User: The target is a DUF4248 domain-containing protein from Porphyromonas.

Target sequence: MSELQFFKMVSPKGVRDTGVIPDKLPPLPEVLARNQGVKSTACLYFPDISPKSASRALRREIAGYPKLRTALEEVNWHPRKRSFTTLQLQLIVHYMGQPL

Starting nanobody, numbered sequentially along the chain: QVQLQESGGGLVQPGGSLRLSCTASESSFRIFTAGWYRQISGKERELVARIMVTRGRTDYSDSVKGRFTITRDNTKNTVYLQMNSLKRGDTAVYYCNALIFSSSSVGDIWGQGTQVTVSS

Folding the sequences together gives this model.
């Protein structure tokens, strides 16, 4: 059991770190399109750890990257969701890059 | 216990350069994603630079773009922040944050911070 200390940075008002939905998004790779669950997506980005740990890592990535987090919030993703829409996954690819 | 060890801070004149380093203390842990944050006195911590899990994808705050470069050396388990053309407004405590892993665990770890002071 580990006591992981997740420290959230609170962005001040007016900071230009907010994410935008780009006019042009990358096409969704087939490997992501096949299963759009958070856990399935996380395993592709963090392949060397358990699926549960990978899911936690992806959620931490989203929470800790304000441009990604705010862009996803604009298209109705929130931390309790267990899957992504195609648009949400395209935003993840845009901000985090291709998996692997 | 695993820790992030930062180094490279100090006093520098405006226009000068510094290189910050952040290393995971245990060789069995690897860094997935890392970032440098700074806290200017009296303000909240803010993101400076981020290097992501996917083959070195990087992002920078607008205030440091073109002056700062974040890199990662996986063989040394180390993340660097090269800080060029430093300005008085860059004076802050700089913190490394990383998502690190081993075969059985994952952790979101912060360094203790290193002071950077830009002053003549």
């Amino acid at each position: 059991m580990s006591e992981l200390q997740f420290f959230k940075m609170v962005s001040p008002k007016g900071v230009r770190d907010t994410g935008v939905i780009p006019d042009k998004l990358p096409p969704l790779p087939e490997v992501l399109a096949r299963n759009q669950g958070v856990k399935s997506t996380a395993c592709l980005y963090f392949p060397d750890i358990s699926p549960k740990s990978a899911s936690r890592a992806l959620r931490r990535e989203i929470a800790g990257y304000p441009k990604l987090r705010t862009a996803l919030e604009e298209v109705n993703w929130h931390p309790r969701k267990r899957s992504f829409t195609t648009l949400q996954l395209q935003l993840i690819v845009h901000y985090m890059g291709q998996p692997l | 216990q695993v820790q992030l060890q930062e180094s490279g801070g100090g006093l520098v004149q405006p226009g000068g350069s510094l290189r910050l380093s952040c290393t995971a203390s245990e060789s069995s842990f690897r860094i997935f994603t890392a970032g440098w944050y700074r806290q200017i006195s009296g303000k909240e911590r803010e993101l400076v630079a981020r290097i992501m899990v996917t083959r070195g994808r990087t992002d920078y705050s607008d205030s440091v773009k073109g002056r700062f470069t974040i890199t990662r050396d996986n063989t040394k388990n180390t993340v660097y922040l090269q800080m060029n053309s430093l300005k008085r407004g860059d004076t802050a405590v700089y913190y490394c944050n990383a998502l690190i892993f081993s075969s059985s665990s994952v952790g979101d770890i912060w360094g203790q911070g290193t002071q950077v002071t830009v002053s003549s």

Model: Every structure and binding outcome here is computationally predicted rather than measured.

User: The first round combines F32D in the binder's CDR1 with F101V and S105L in CDR3. The starting design has no reliable placement, so its contacts are unknown. Does this weaken or strengthen association with the target?

Model: It is predicted to strengthen it, and all three mutations carry forward. The binder now docks, with Val101 against target Ile49, Asp32 grazing target Phe46 and Leu105 making no lasting contact. No single mutation can be given the credit.

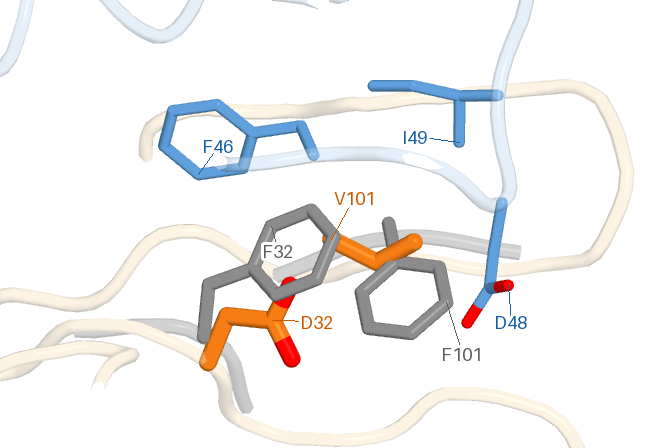
F32D and F101V near target Phe46, Asp48 and Ile49, with old side chains gray, new ones orange and target residues blue. Each close-up shows one of several predicted models, with close polar atoms joined by dashes; the description keeps to bonds found in a majority of the models.

User: In CDR1, Thr33 hydrogen-bonds to target Glu61 and rests against it. With T33S added, would the binder lose grip?

Model: No, its predicted grip tightens, so Ser33 stays. Serine keeps the hydrogen bond and gives up the packing. The contacts don't explain the gain, though the hydroxyl may sit more comfortably without threonine's methyl group.

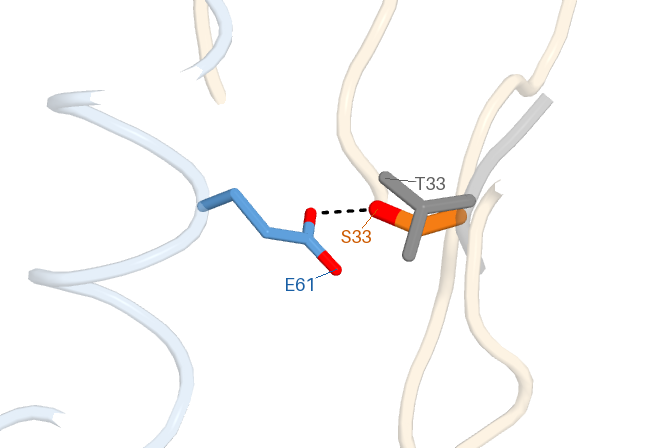
T33S beside target Glu61.

User: Binder Asp32 only brushes target Phe46. Is D32Y predicted to bind more strongly?

Model: Yes, it appears to, and this becomes the best design so far. Tyr32 lies against target Phe46 and Asp48 and hydrogen-bonds to Asp48. The ring probably covers surface that aspartate cannot reach, while removing a negative charge near an acidic target residue.

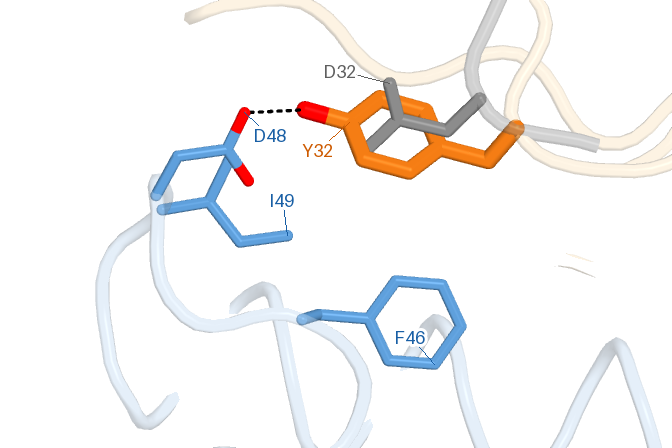
D32Y with target Phe46, Asp48 and Ile49.

User: Ser104 in CDR3 has no consistent contact with the target. Does S104D make a better or a worse binder?

Model: A better one by prediction, and it is kept. Asp104 nestles against target Ser50, hydrogen-bonding to its side chain and backbone, and bonds to target Ser53 through both its own side chain and its backbone. A carboxylate accepts hydrogen bonds well, so it likely anchors the loop on these hydroxyls. The binder also shifts, and Tyr32 takes over from Val101 against target Ile49.

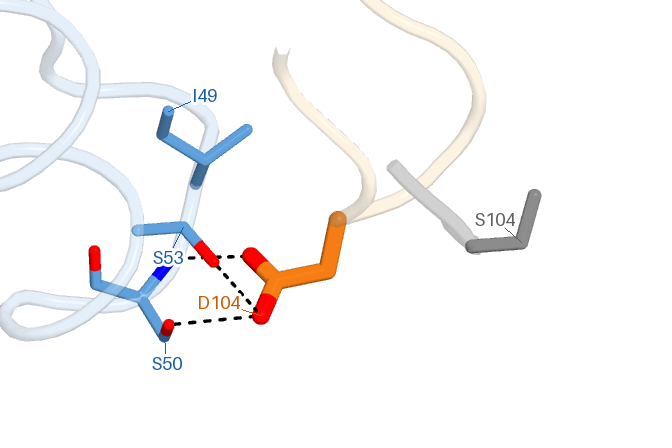
S104D with target Ile49, Ser50 and Ser53, the old binder overlaid on the new pose.

User: In CDR2, Arg57 hydrogen-bonds to the backbone of target His94 and Tyr95 and lies along Met96 and Gly97. Nearby, binder Asp59 contacts target Tyr65 and Lys67, with a hydrogen bond and a salt bridge respectively. CDR3's Asp108 forms a salt bridge with target Arg60. What is the verdict on R57A, D59V and D108Q together?

Model: Unfavourable: predicted binding drops sharply, and the S104D design remains the best so far. Ala57 retains only target Gly97, Val59 only packing with Tyr65, and Gln108 bonds to Arg60's backbone. The binder moves, gaining contacts with target Phe46 and Pro99, but its Arg30 and Tyr32 let go of target Asp48. Losing the charge pairs and arginine's bonds plausibly costs more than is gained, though the blame cannot be apportioned.

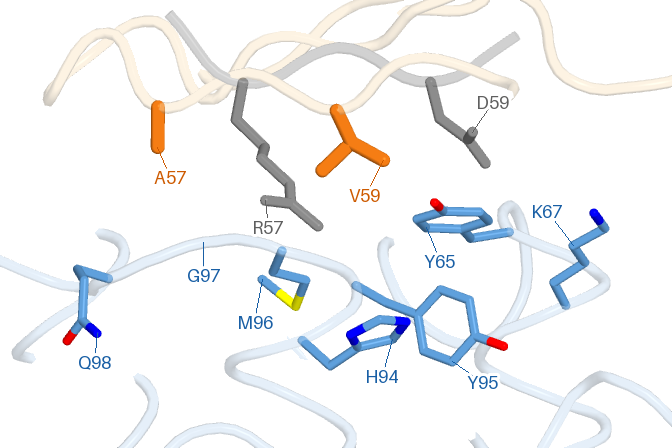
R57A and D59V with target Tyr65, Lys67 and the stretch from His94 to Gln98.

User: Leu99 in CDR3 sits against target Phe46, Ala57 and Arg60. How would binding shift with L99Y?

Model: It would likely weaken greatly, as the model no longer finds a dependable binding position. A rigid tyrosine ring may be too bulky for the space leucine fills.

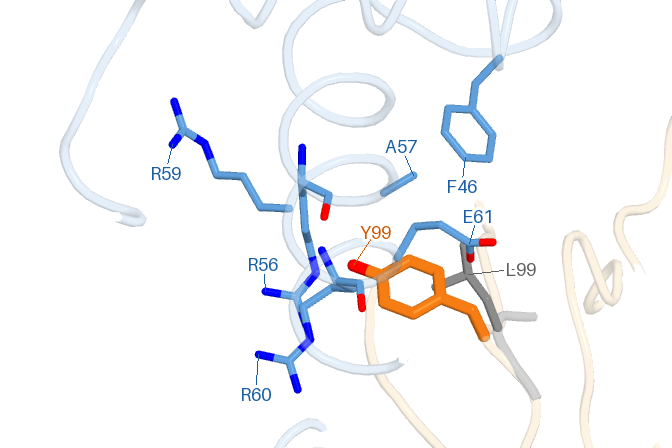
L99Y overlaid on the earlier design's pose, among target Phe46, Arg56, Ala57, Arg59, Arg60 and Glu61.

User: Val106 in CDR3 touches target Ala57, and its backbone hydrogen-bonds to target Arg56. Does V106S weaken or strengthen the association?

Model: It weakens it severely in the prediction. Ser106 only skims target Ser53, Arg56, Ala57 and Arg60. The binder shifts: Val101 regains target Ile49, but Tyr32 loses its packing with Asp48 and Ile49, and Asp104 with Ser50. Valine's nonpolar branch probably seats the loop on this helix so that its backbone can bond.

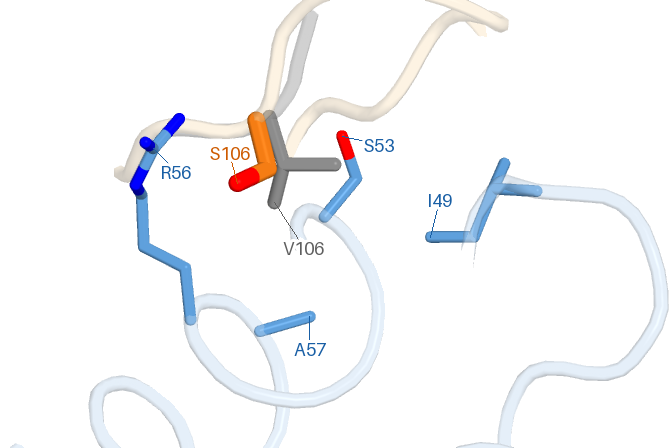
V106S with target Ile49, Ser53, Arg56 and Ala57.

User: Back at binder Leu99, which meets target Phe46, Ala57 and Arg60, would L99K loosen the grip?

Model: Yes, the predicted grip loosens drastically, leaving no trustworthy docking. Lysine would probably bury a positive charge in a largely nonpolar spot beside target Arg60.

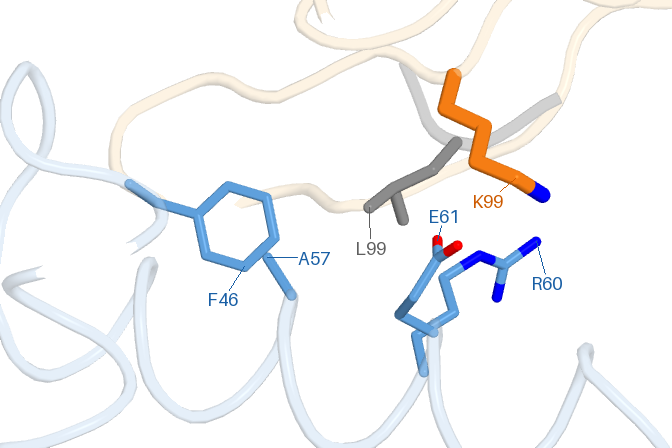
L99K with target Phe46, Ala57, Arg60 and Glu61.

User: Is L99I, replacing that same leucine with its isomer, predicted to bind more strongly?

Model: No, it appears comparable, so leucine stays. In a shifted pose, Ile99 leans on target Arg60 and Glu61, leaving Phe46 and Ala57, and framework Trp110 loses target Met9. The site seems to accept a nonpolar side chain of this size with either branching.

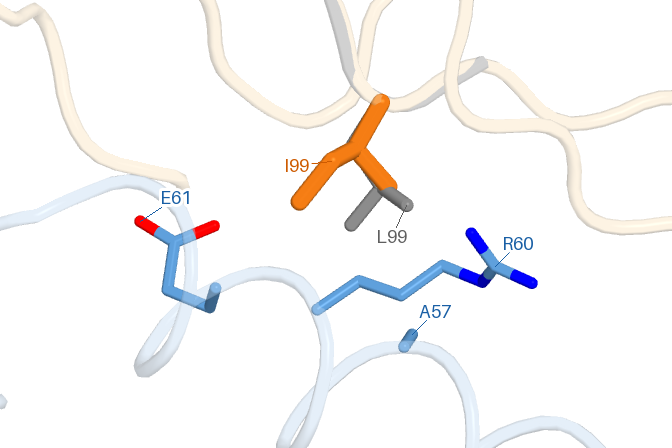
L99I with target Ala57, Arg60 and Glu61, the old binder overlaid on the new pose.

User: CDR2's Thr54 contacts target Tyr45 and Met96 and hydrogen-bonds to Met96's backbone. In CDR3, Ser103 grazes target Ile49, while Val106 holds target Arg56 and Ala57. Do T54V, S103R and V106S together make a better or a worse binder?

Model: A much worse one by prediction, with no convincing placement. V106S is already very damaging alone, so the other two cannot be judged, although valine at 54 lacks threonine's hydrogen-bonding hydroxyl.

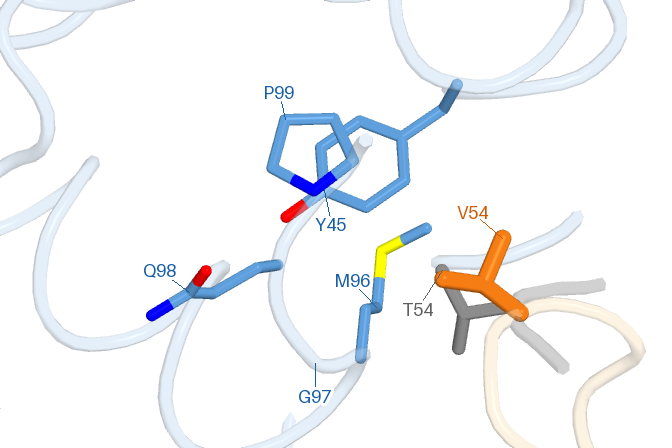
T54V with target Tyr45 and the stretch from Met96 to Pro99.

User: CDR2's Arg50 forms a salt bridge with target Glu61, bonds to Gly64's backbone and lies against Tyr65. CDR1's Phe29 has no stable contact, and CDR3's Ile109 just reaches target Phe6. What is the verdict on F29L, R50S and I109L?

Model: Unfavourable: computed binding falls steeply. None of the new residues keeps hold of the target, and as the binder shifts, Tyr32 and Asp104 lose some contacts. R50S is the likeliest cause, since serine has neither arginine's reach nor its charge, but it is not tested alone.

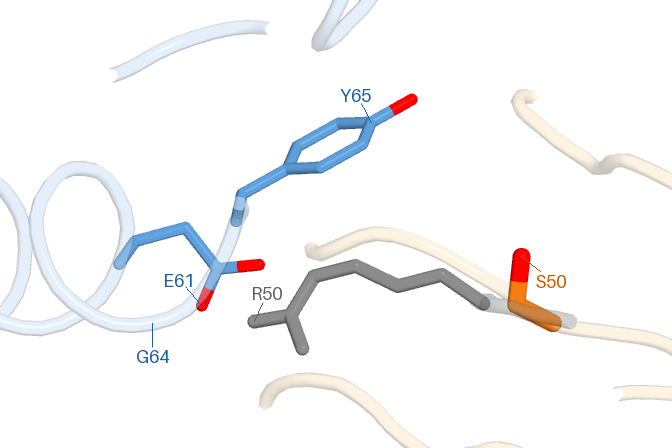
R50S with target Glu61, Gly64 and Tyr65.

User: Binder Arg57 bonds to the backbone of target His94 and Tyr95 and touches Met96 and Gly97. How would binding shift with R57P?

Model: It would likely weaken a great deal. Pro57 rests on target Tyr95 and Met96 but cannot donate hydrogen bonds, and binder Trp110 loses target Met9. Arginine probably suits the exposed carbonyls at this helix end, and proline may also distort CDR2.

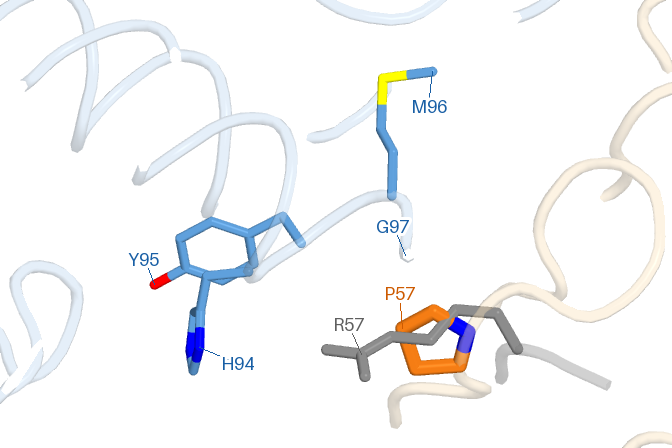
R57P with target His94, Tyr95, Met96 and Gly97.

User: Binder Tyr32 covers target Phe46, Asp48 and Ile49 and hydrogen-bonds to Asp48. Does Y32N weaken or strengthen the association?

Model: It is predicted to weaken it greatly. Asn32 makes only glancing contact with Phe46, and packing with target Gly97, Ser50 and Met9 is lost elsewhere. Like aspartate, asparagine seems too small and polar for this patch.

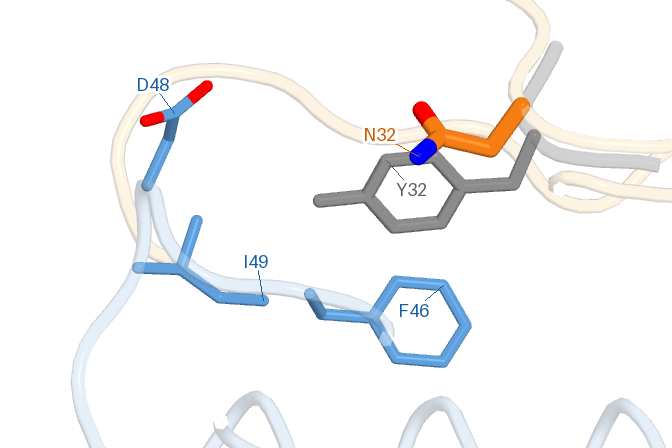
Y32N with target Phe46, Asp48 and Ile49.

User: With Y32I in place of that tyrosine, would the binder lose grip?

Model: Yes, its modelled grip loosens, though less than with asparagine. Ile32 reaches only target Phe46. The pose changes, bringing binder Thr54 onto target Gly97 but separating Arg30 from target Asp48 and Trp110 from target Met9. Being nonpolar apparently helps, but isoleucine lacks a ring's breadth.

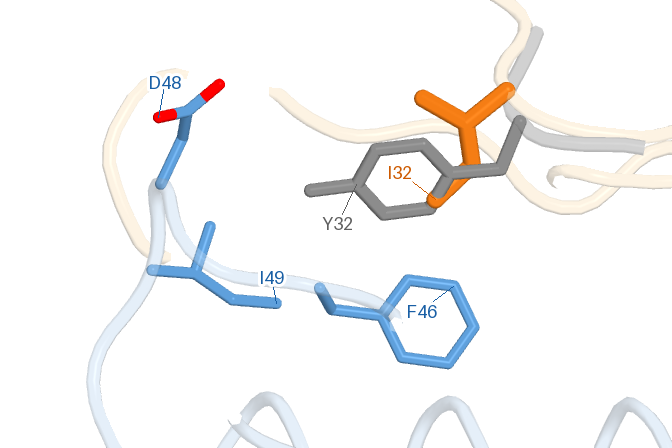
Y32I with target Phe46, Asp48 and Ile49.

User: Y32F removes only the hydroxyl that bonds to target Asp48. Is it predicted to bind more strongly?

Model: No, it appears about equal, and tyrosine is retained. Phe32 sits against target Phe46, Ile49 and Ala57. This suggests that the aromatic ring does most of the work and the hydrogen bond is dispensable.

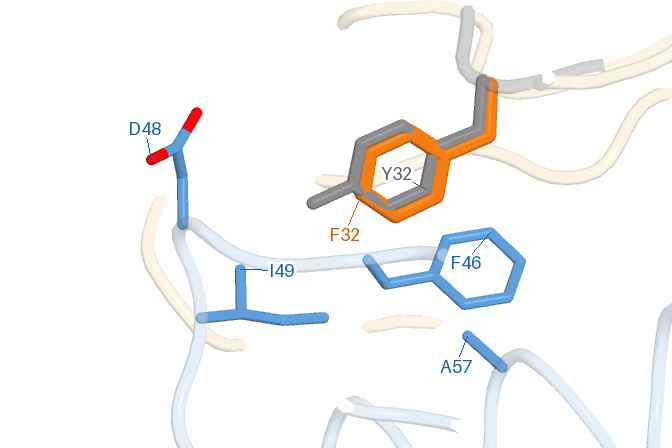
Y32F with target Phe46, Asp48, Ile49 and Ala57.

User: Binder Ser33 hydrogen-bonds to target Glu61. Does S33A make a better or a worse binder?

Model: A far worse one, according to the prediction. Ala33 hardly meets Glu61, and the binder moves, losing packing with target Tyr45, Ser50 and Met9. The hydroxyl shared by serine and threonine probably helps position the interface by bonding to that carboxylate.

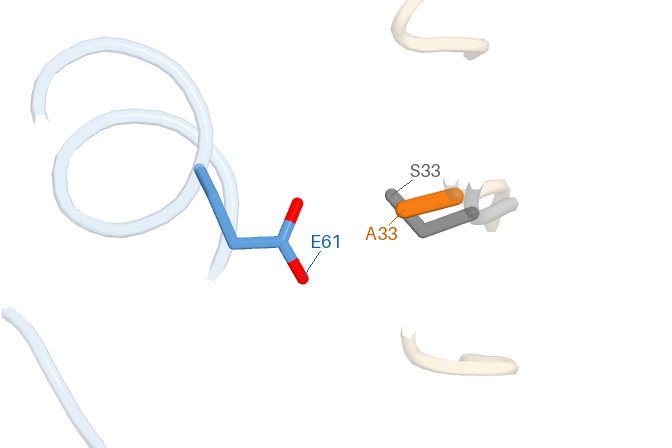
S33A beside target Glu61.

User: Binder Asp59 lies against target Tyr65 and Lys67, hydrogen-bonding to the first and pairing with the second's charge. What is the verdict on D59F?

Model: Unfavourable: predicted binding drops sharply, and no credible complex forms. Phenylalanine can make neither polar interaction, and its bulk may crowd the site.

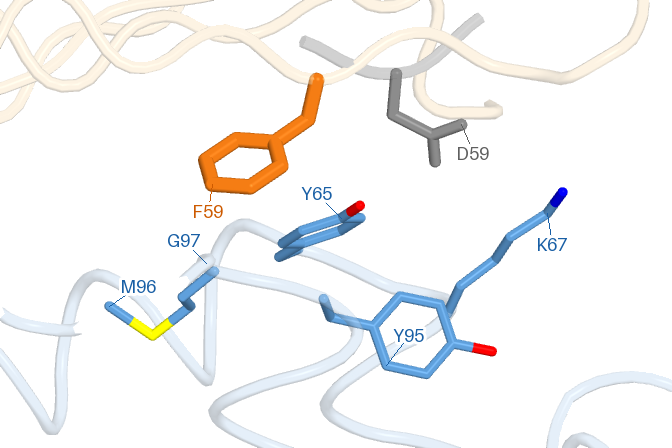
D59F with target Tyr65, Lys67, Tyr95, Met96 and Gly97.

User: Which design is best overall?

Model: The one from the fourth round, which differs from the start by F32Y, T33S, F101V, S104D and S105L. It has a confidently modelled interface and is predicted to bind far better than the starting nanobody.

Final sequence: QVQLQESGGGLVQPGGSLRLSCTASESSFRIYSAGWYRQISGKERELVARIMVTRGRTDYSDSVKGRFTITRDNTKNTVYLQMNSLKRGDTAVYYCNALIVSSDLVGDIWGQGTQVTVSS

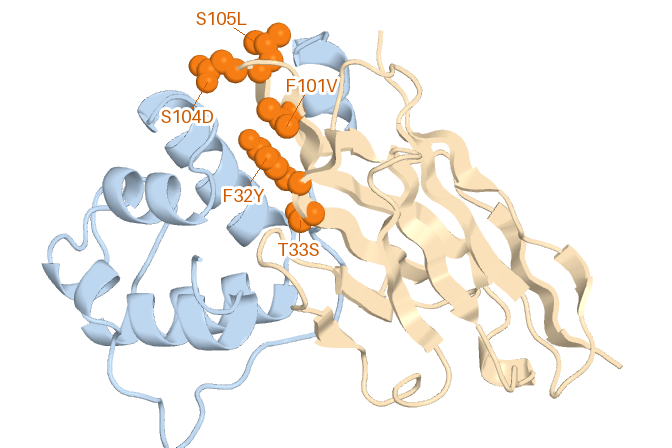
The final complex, with the target pale blue, the binder pale orange and side chains that differ from the start as orange spheres.

User: What does this target want from a binder?

Model: The predictions favor a nonpolar centre with well-matched polar contacts around it. The target's Phe46, Ile49 and Ala57 patch suits an aromatic ring at binder position 32, leucine or isoleucine at 99, and valine at 106. Around it, the models favor serine at 33 for target Glu61, aspartate at 104 for target Ser50 and Ser53, arginine at 57 for the backbone of target His94 and Tyr95, and aspartate at 59 for target Tyr65 and Lys67.

Binder Arg50, Thr54 and Asp108 also look worth keeping for their bonds to target Glu61, Met96 and Arg60 respectively, though they are only changed alongside other residues.

The predictions argue against small polar residues at 32 or 106, a bulky ring or positive charge at 99, and nonpolar replacements that remove the hydrogen bonds at 33, 57 or 59.